# Fitting a minibinder to a mixed hydrophobic and acidic surface

## The binding site

A surface that mixes oily side chains, carboxylates and exposed backbone poses a chemical problem: a binder must shield the nonpolar groups from water without leaving the polar ones buried and unpaired. The target here, a protein-tyrosine-phosphatase from Verrucomicrobiae, presents such a surface to a minibinder of 73 residues. Nothing has been tested at the bench, and all structures and effects on binding are computed predictions.

Target sequence: MSSRVLFVCTGNVCRSPMAEGLLQHLAESVDVELEAGSAGIGAMEGMPPSRNSVIAMQEEGIDISDQKSQMLTPEMVDEYTHIFGMGLSHVETIREFFPHAQEKTFVLREFIAEEGLDLNVPDPIGGDLEEYRLTRNLIKEAMPSILRFVTTGDPSETQPST

Starting binder sequence: SRLERAGFKVKEIPLDNGNKVYLIKKGNFLMMVLQMRDHLKVVAWMGLKEVAREIAKDEDELFEIAEDTRRRH

Co-folded model of the target and the binder:
């Protein structure tokens, strides 16, 4: 059974669209089958990603402009195998309102091995392109560990040089 | 709030544009409310089934939607 990975932020126009694109691109580049998606706890339906998110992702060679925002629903929580919140508050809300998903819900940056690290991906909304680039980079840093985790069950198990 | 006194769990999530989202739960009933400047957009579920999608003008209508929907399901 292939992994279905959902990224969650508040609005689903700035942060989680970048996470979706980054993981899907990485998985394709190493021939791993998975489905990445994204949603927002307070999303309006059908909105494109913010302009600066699209630009920041184009710099990585990834086109996210066709994504459409969607509200997080009980059906999504049920159907996805892994859920990653951009910050602690997103994960706490998901665990509180969907307690059956507790064991498959994670903070995106919890897989980064640095003591004292702020786990939250800041919301770049209202900022300039450089703030979006920094946000993208914070998300991107977590992607190899997330890919390893969702495909093997443990970020520490993989040793292949790929 | 009136919903909390009726046994609903309520969480407010402020949005950067000045709007707010409320998550409202009691048992298998879940309601998400997007608070706009002059109205509330409401979606509700019983378990996995979407059971309401409405516009409310205020908290009294919101409460009525929540109670009416729960009684029917």
């Amino acid at each position: 059974m292939s992994s279905r990975v959902l990224f969650v932020c508040t609005g689903n126009v700035c942060r989680s669209p970048m996470a979706e694109g980054l993981l899907q691109h990485l998985a394709e580049s190493v021939d791993v089958e998975l489905e990445a998606g994204s949603a927002g706890i307070g999303a309006m339906e059908g909105m494109p990603p913010s302009r600066n998110s699209v630009i920041a992702m184009q710099e990585e060679g990834i086109d996210i402009s066709d994504q459409k925002s969607q509200m997080l629903t009980p059906e999504m929580v049920d159907e996805y195998t892994h859920i990653f919140g951009m910050g602690l508050s997103h994960v706490e809300t998901i665990r509180e309102f969907f307690p059956h998903a507790q064991e498959k819900t994670f903070v995106l940056r919890e897989f980064i091995a640095e003591e004292g690290l702020d786990l939250n991906v800041p919301d770049p909304i209202g900022g300039d392109l450089e703030e979006y680039r920094l946000t993208r980079n914070l998300i991107k840093e977590a992607m190899p560990s997330i890919l390893r985790f969702v495909t093997t069950g443990d970020p520490s198990e993989t040793q292949p040089s790929t | 709030s009136r919903l909390e006194r009726a046994g609903f769990k309520v969480k407010e999530i402020p949005l950067d544009n000045g709007n707010k989202v409320y998550l409202i739960k009691k048992g298998n009933f879940l309601m998400m409310v997007l608070q706009m400047r002059d109205h509330l957009k409401v979606v509700a579920w019983m378990g996995l089934k979407e059971v309401a999608r409405e516009i409310a003008k205020d908290e009294d209508e919101l409460f009525e939607i929540a109670e009416d929907t729960r009684r029917r399901h």

The starting binder meets the target mainly through its β-strands. On strand 1, Lys9 and Lys11 form salt bridges with the target's Glu96, and Ile13 rests on target Ile41. Strand 2 places Val21 against target Gly42, and Leu23 and Lys25 against target Phe97. On strand 3, Leu30 touches target Pro74 and Phe98, while Met32 meets target Met71. The binder's Trp45 and Leu48 cover the target segment from Thr73 to Asp78. Each design below applies one or more swaps to the best design so far and is compared with it.

## The binder's periphery and the target helix at Pro74

If K9R, E12L and L48D are introduced together, binding is predicted to be greatly impaired. Before the swaps, Lys9 lies against target Glu96 and Phe97, Glu12 on the same strand has no lasting contact, and the loop residue Leu48 rests on target Pro74, Glu75 and Asp78. Afterwards the binder cannot be placed reliably on the target. An aspartate facing acidic side chains plausibly causes repulsion, although its effect cannot be separated from those of the other swaps. The starting design is retained.

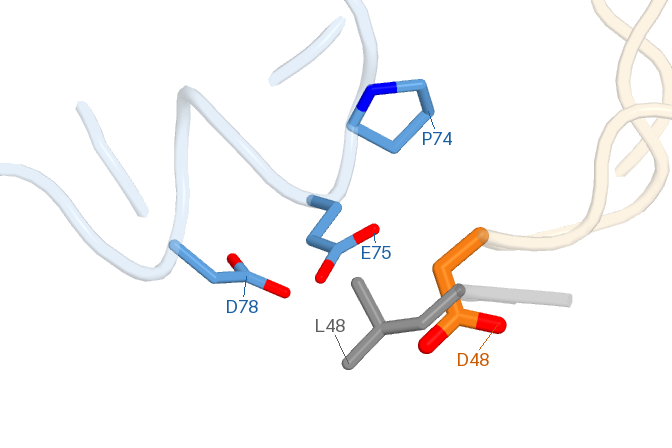
The L48D swap beside target Pro74, Glu75 and Asp78, with the old side chain in gray, the new one in orange and target residues in blue. Here and below, any dashes link polar atoms that lie close in one sampled model; the text goes by what most predictions agree on, which may be fewer bonds.

The next design models E64D alone, and it appears to enhance binding. Position 64 lies in the binder's second helix, where neither glutamate nor the shorter aspartate keeps in contact with the target, so the contacts do not explain the gain. Asp64 is carried forward in the best design so far.

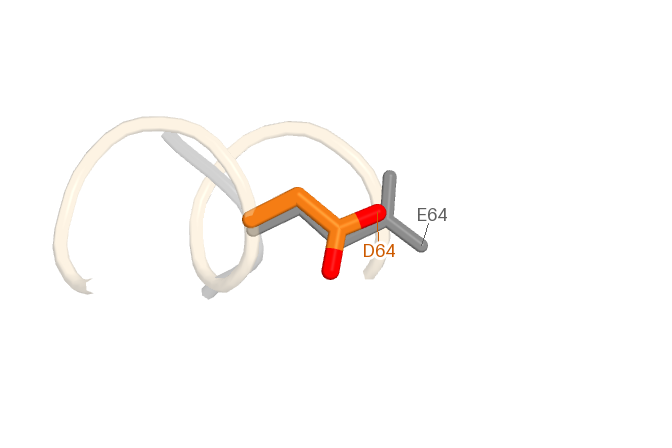
The E64D swap, with no target residue near enough to be drawn.

For L48R, predicted affinity declines from that of the best design so far. In that design, Leu48 touches target Pro74 and Asp78. Arginine instead lies along Glu75 and Asp78 and forms a salt bridge with the latter, but it leaves the proline. An ion pair competing with water may be too weak to repay the loss of nonpolar contact with the proline ring. Leucine stays.

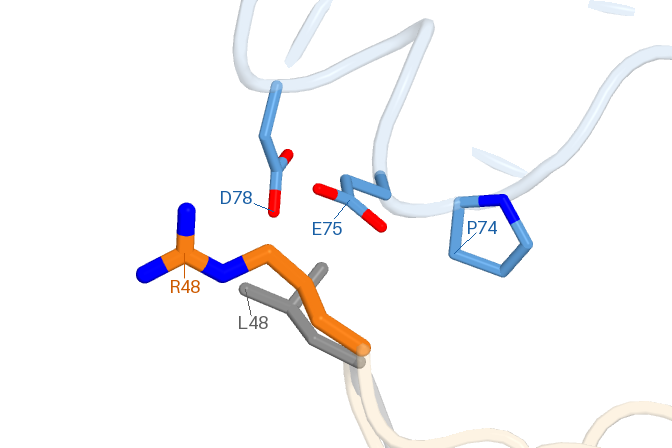
The L48R swap with target Pro74, Glu75 and Asp78.

Here the combination of R37E, L48T and E54K lowers predicted binding. Binder positions 37, in a loop, and 54, on strand 5, have no persistent target partner with either charge. Thr48 still reaches target Pro74 and Asp78, while elsewhere the binder's Leu23 loses touch with target Ile41. The smaller, more polar threonine may cover the helix less well, but the charge reversals could also contribute. None of the swaps is kept.

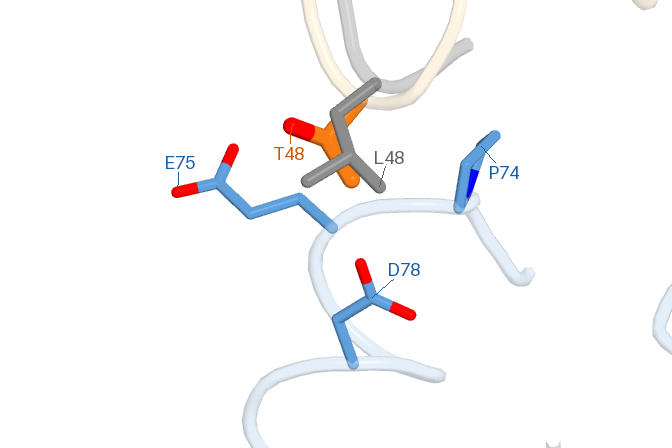
The L48T swap and target residues Pro74, Glu75 and Asp78.

The combined K11T, W45Y and L48W change is expected to hurt binding severely. Lys11 ordinarily hydrogen-bonds to target Thr93, pairs with Glu96 and leans on Phe97, while Trp45, on strand 4, covers target Thr73 and Pro74. The variant yields no dependable bound arrangement, so its contacts are unknown. Threonine lacks the reach and charge of lysine, tyrosine offers a smaller ring than tryptophan, and an indole at position 48 may crowd the place where leucine meets target Pro74 and Asp78. Any of these could matter, and the design is set aside.

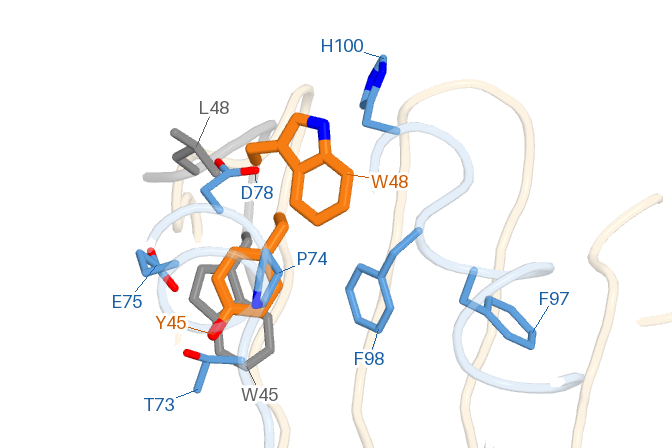
The L48W and W45Y swaps among target Thr73, Pro74, Glu75, Asp78, Phe97, Phe98 and His100.

When introduced into this binder, D16S, M31V and L48N strongly impair modelled binding. Serine at loop position 16 preserves the contact with target Ile125 and removes a negative charge near target Asp123, which in principle should be favorable. Position 31, on strand 3, engages the target neither before nor after. Asn48 trades leucine's packing against target Pro74 and Asp78 for a hydrogen bond to Asp78, and the salt bridge between binder Lys11 and target Glu96 disappears. As with arginine, a polar bond may be a poor substitute for covering the proline, though no single swap can be blamed. All are discarded.

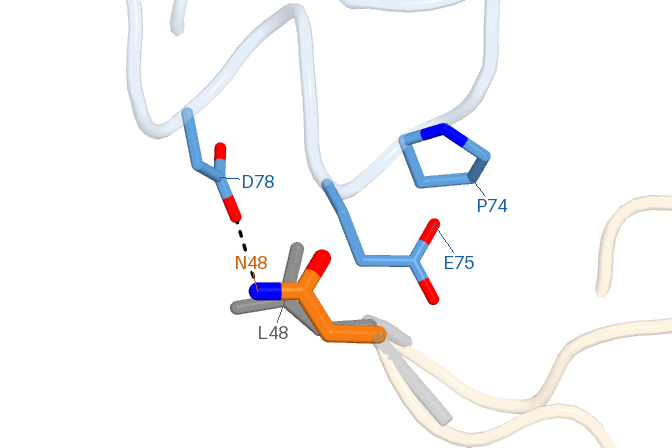
The L48N swap next to target Pro74, Glu75 and Asp78.

If K20Y is introduced, the forecast for binding is essentially no change. Neither side chain at this strand 2 position settles against the target. Binder Leu23 again parts from target Ile41, which suggests that this contact can be lost at little cost. Lys20 remains.

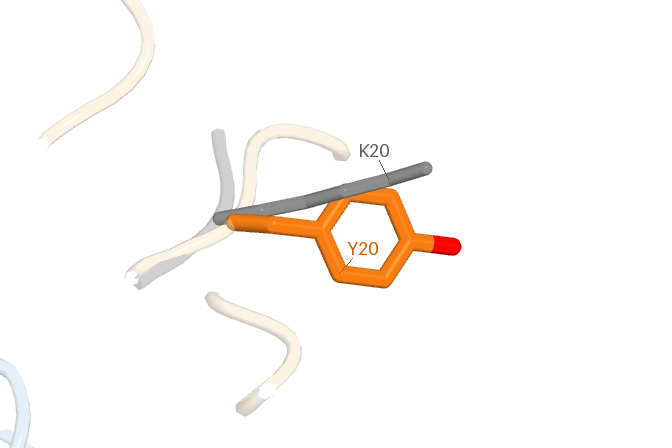
The K20Y swap, which has no target residue within drawing range.

What is modelled next is L48V, and it appears to leave binding about the same. Valine keeps the contact with target Pro74 and touches Glu75 in place of Asp78. A compact hydrocarbon side chain against the proline therefore seems sufficient, whichever acidic neighbour it brushes. With no clear gain, the best design so far keeps Leu48.

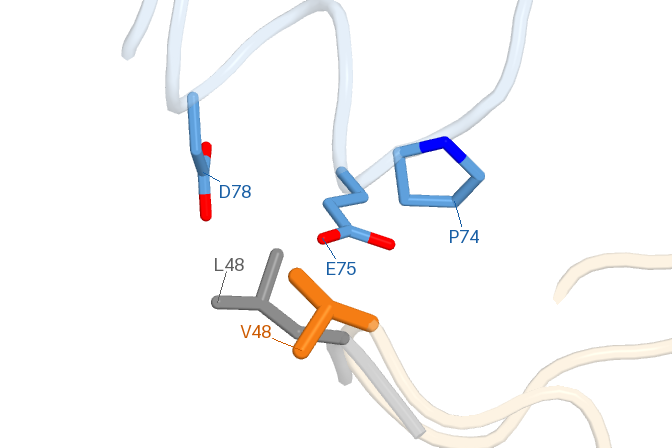
The L48V swap alongside target Pro74, Glu75 and Asp78.

## The binder's sheet and the target surface around Phe97

With K11Y, predicted affinity falls far below that of the best design so far. The swap removes the lysine that links strand 1 to target Thr93, Glu96 and Phe97, and no trustworthy complex emerges. Lysine suits this spot because its methylene chain can lie on an aromatic ring while its ammonium group serves polar partners. Tyrosine is bulkier and cannot form the salt bridge. Since the swap is made alone, it points directly to the importance of Lys11, which is retained.

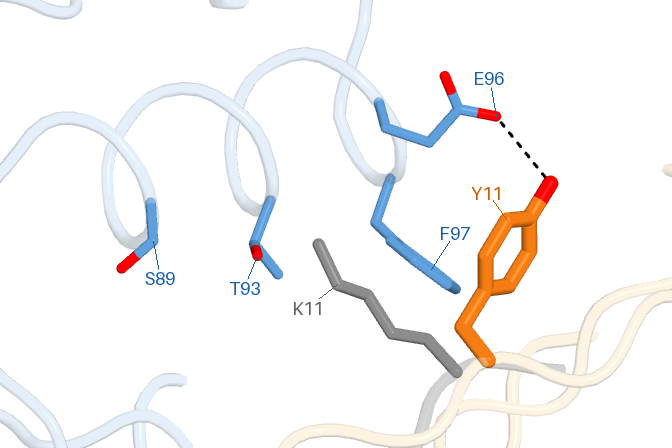
The K11Y swap with target Ser89, Thr93, Glu96 and Phe97.

Here K9I and L23W together raise predicted binding by a large margin. Ile9 only grazes target Glu96 and Phe97, against which the lysine lies more fully. On strand 2, Leu23 reaches just Ile41 and Phe97 of the target, whereas Trp23 also meets Leu72, Thr93 and Phe98 and hydrogen-bonds to the backbone of Ile41. Nearby, binder Val21 gains contact with target Met71, binder Leu30 reaches target Phe97, and binder Lys25 bonds to the backbone of target Glu96. The indole probably fills a hydrophobic hollow while its NH satisfies a backbone carbonyl, although this design does not isolate its contribution. Both swaps are carried forward.

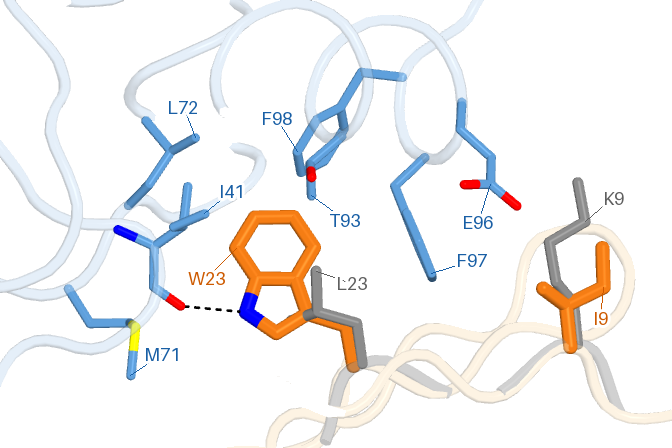
The L23W and K9I swaps among target Ile41, Met71, Leu72, Thr93, Glu96, Phe97 and Phe98.

The joint I9K, W23L and L48T change is computed to hurt binding badly. Lys9 returns to target Glu96 and Phe97, but Leu23 holds only Phe97, and Thr48 touches Pro74 and Glu75 instead of Pro74 and Asp78. Binder Lys11 no longer packs against target Thr93, Val21 withdraws from target Met71, and Lys25 loses its bond to the target's Glu96 backbone. These losses fit the idea that tryptophan seats the surrounding sheet, although threonine may share the responsibility. The swaps are rejected.

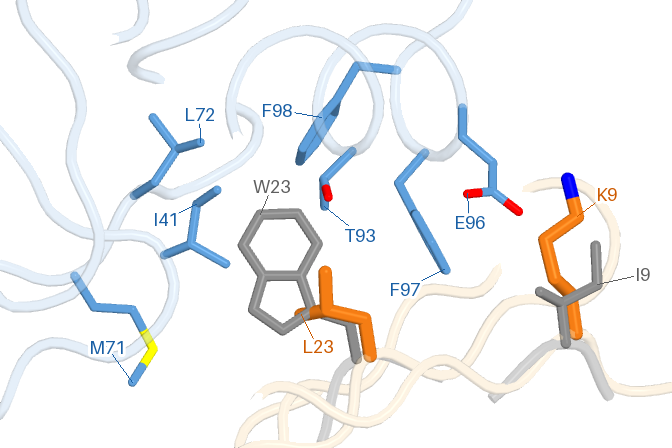
The W23L and I9K swaps with target Ile41, Met71, Leu72, Thr93, Glu96, Phe97 and Phe98.

When introduced alone, R37E has no appreciable effect on predicted binding. This binder loop position forms no stable contact as either arginine or glutamate, which is consistent with its indifference to charge. The result hints that R37E is not the cause of the earlier decline with L48T and E54K, though the background differs. Arg37 is left in place.

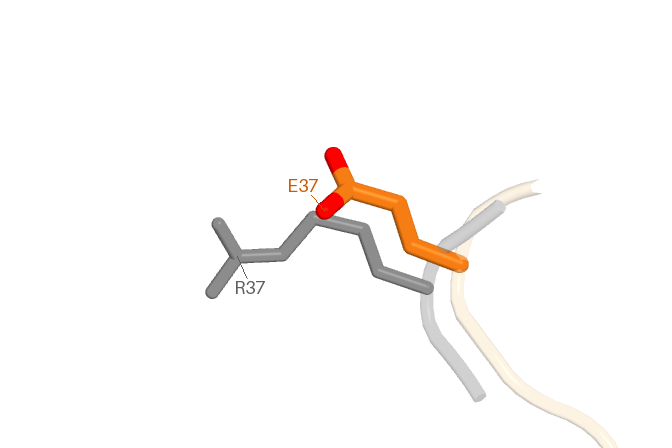
The R37E swap, with no target residue close enough to appear.

If V21A, W23L and H73N are introduced, binding is expected to suffer. Ala21 only skims target Ile41 and Gly42, where valine rests on Gly42 and Met71, and the binder's terminal residue 73 has no regular partner in either form. Leu23 again keeps only target Phe97, and the bond from binder Lys25 to the target's Glu96 backbone is lost. New contacts from binder Met32, Leu34 and Met36 to target Leu72, Gly42 and Met44, respectively, do not make up the difference. Removal of the indole is the likeliest cause, and the design is not taken further.

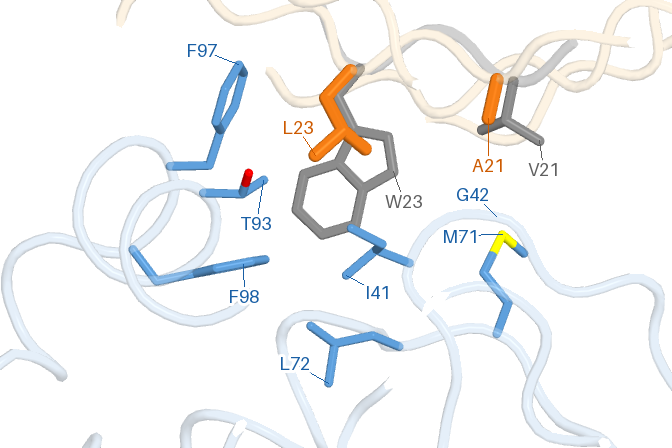
The W23L and V21A swaps near target Ile41, Gly42, Met71, Leu72, Thr93, Phe97 and Phe98.

## Strand 3 and the target loops at Gly42 and Met71

In this case I9K, V21A and M32Q are modelled, and they appear to enhance binding. Lys9 regains its hold on target Glu96 and Phe97, while Ala21 again exchanges valine's packing for a glancing approach to target Ile41 and Gly42. On strand 3, Gln32 preserves methionine's contact with target Met71 and adds a hydrogen bond to the backbone of Leu72. Binder Lys25 shifts its backbone bond from target Glu96 to Phe97, Met36 reaches target Met44, and Trp45 extends to target Glu75. Glutamine plausibly suits this loop because it has roughly methionine's length with an amide at the tip, but the gain belongs to the swaps as a group. This becomes the best design so far.

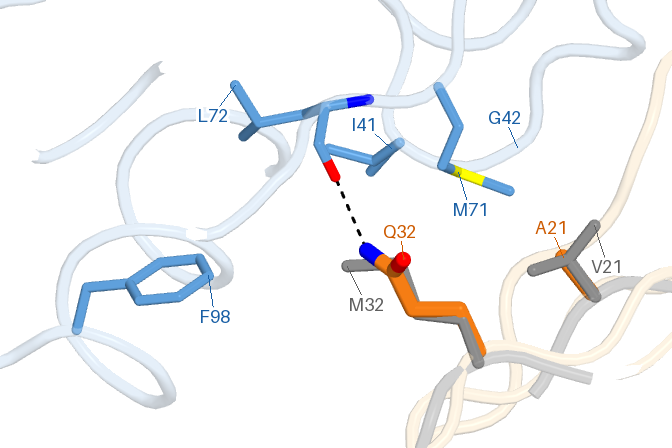
The M32Q and V21A swaps beside target Ile41, Gly42, Met71, Leu72 and Phe98.

For N28D, predicted affinity shows no real departure from the best design so far. Neither the amide nor the carboxylate at this binder loop position maintains contact with the target, so the added charge presumably faces solvent. The swap is not adopted.

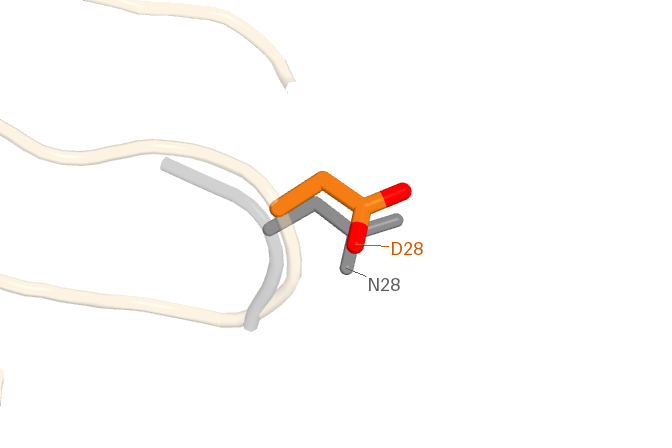
The N28D swap, without any target residue close enough to be shown.

Here L34I keeps modelled binding roughly steady. Leu34, on strand 3, lies across target Gly42, Ala43, Met44 and Met71, whereas isoleucine touches only Gly42 and Met71. Its contacts with Ala43 and Met44 thus seem to add little, and the position tolerates either branching pattern. Leu34 is kept.

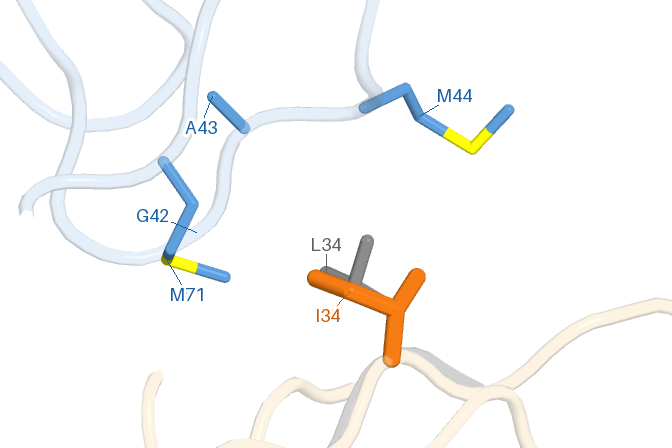
The L34I swap with target Gly42, Ala43, Met44 and Met71.

## The interface as a whole

The best design overall carries V21A, L23W, M32Q and E64D, with position 9 back at its original lysine. It is predicted to bind far better than the starting design, and its interface is modelled with confidence.

Final binder sequence: SRLERAGFKVKEIPLDNGNKAYWIKKGNFLMQVLQMRDHLKVVAWMGLKEVAREIAKDEDELFDIAEDTRRRH

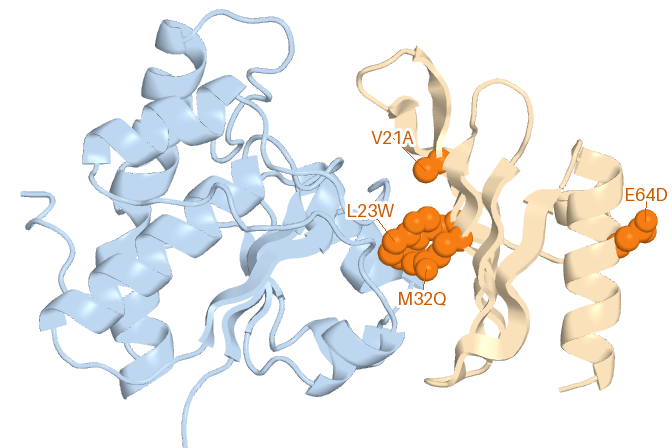
The whole final complex, with the target in pale blue, the binder in pale orange and the side chains changed by V21A, L23W, M32Q and E64D as orange spheres.

The predictions favor a binder whose central side chains combine nonpolar packing with a well-placed polar group. Tryptophan at position 23 spans the target's Ile41, Leu72, Phe97 and Phe98 while bonding to backbone, and lysine at position 11 serves target Thr93, Glu96 and Phe97 at once. Lysines at 9 and 25 flank the same phenylalanine. Glutamine at 32 offers a bond to the target's Leu72 backbone, although it is supported only in combination with other swaps.

Around this centre, the favored binder keeps Leu30 and Trp45 against target Pro74, with leucine or valine at 48 and leucine or isoleucine at 34. Aspartate is preferred at 64 for reasons the contacts do not reveal, while the single swaps at 20, 28 and 37 make little difference. The predictions argue against shrinking Trp23 to leucine, giving up Lys11, or placing a charged or polar residue at 48, even one that can bond to target Asp78.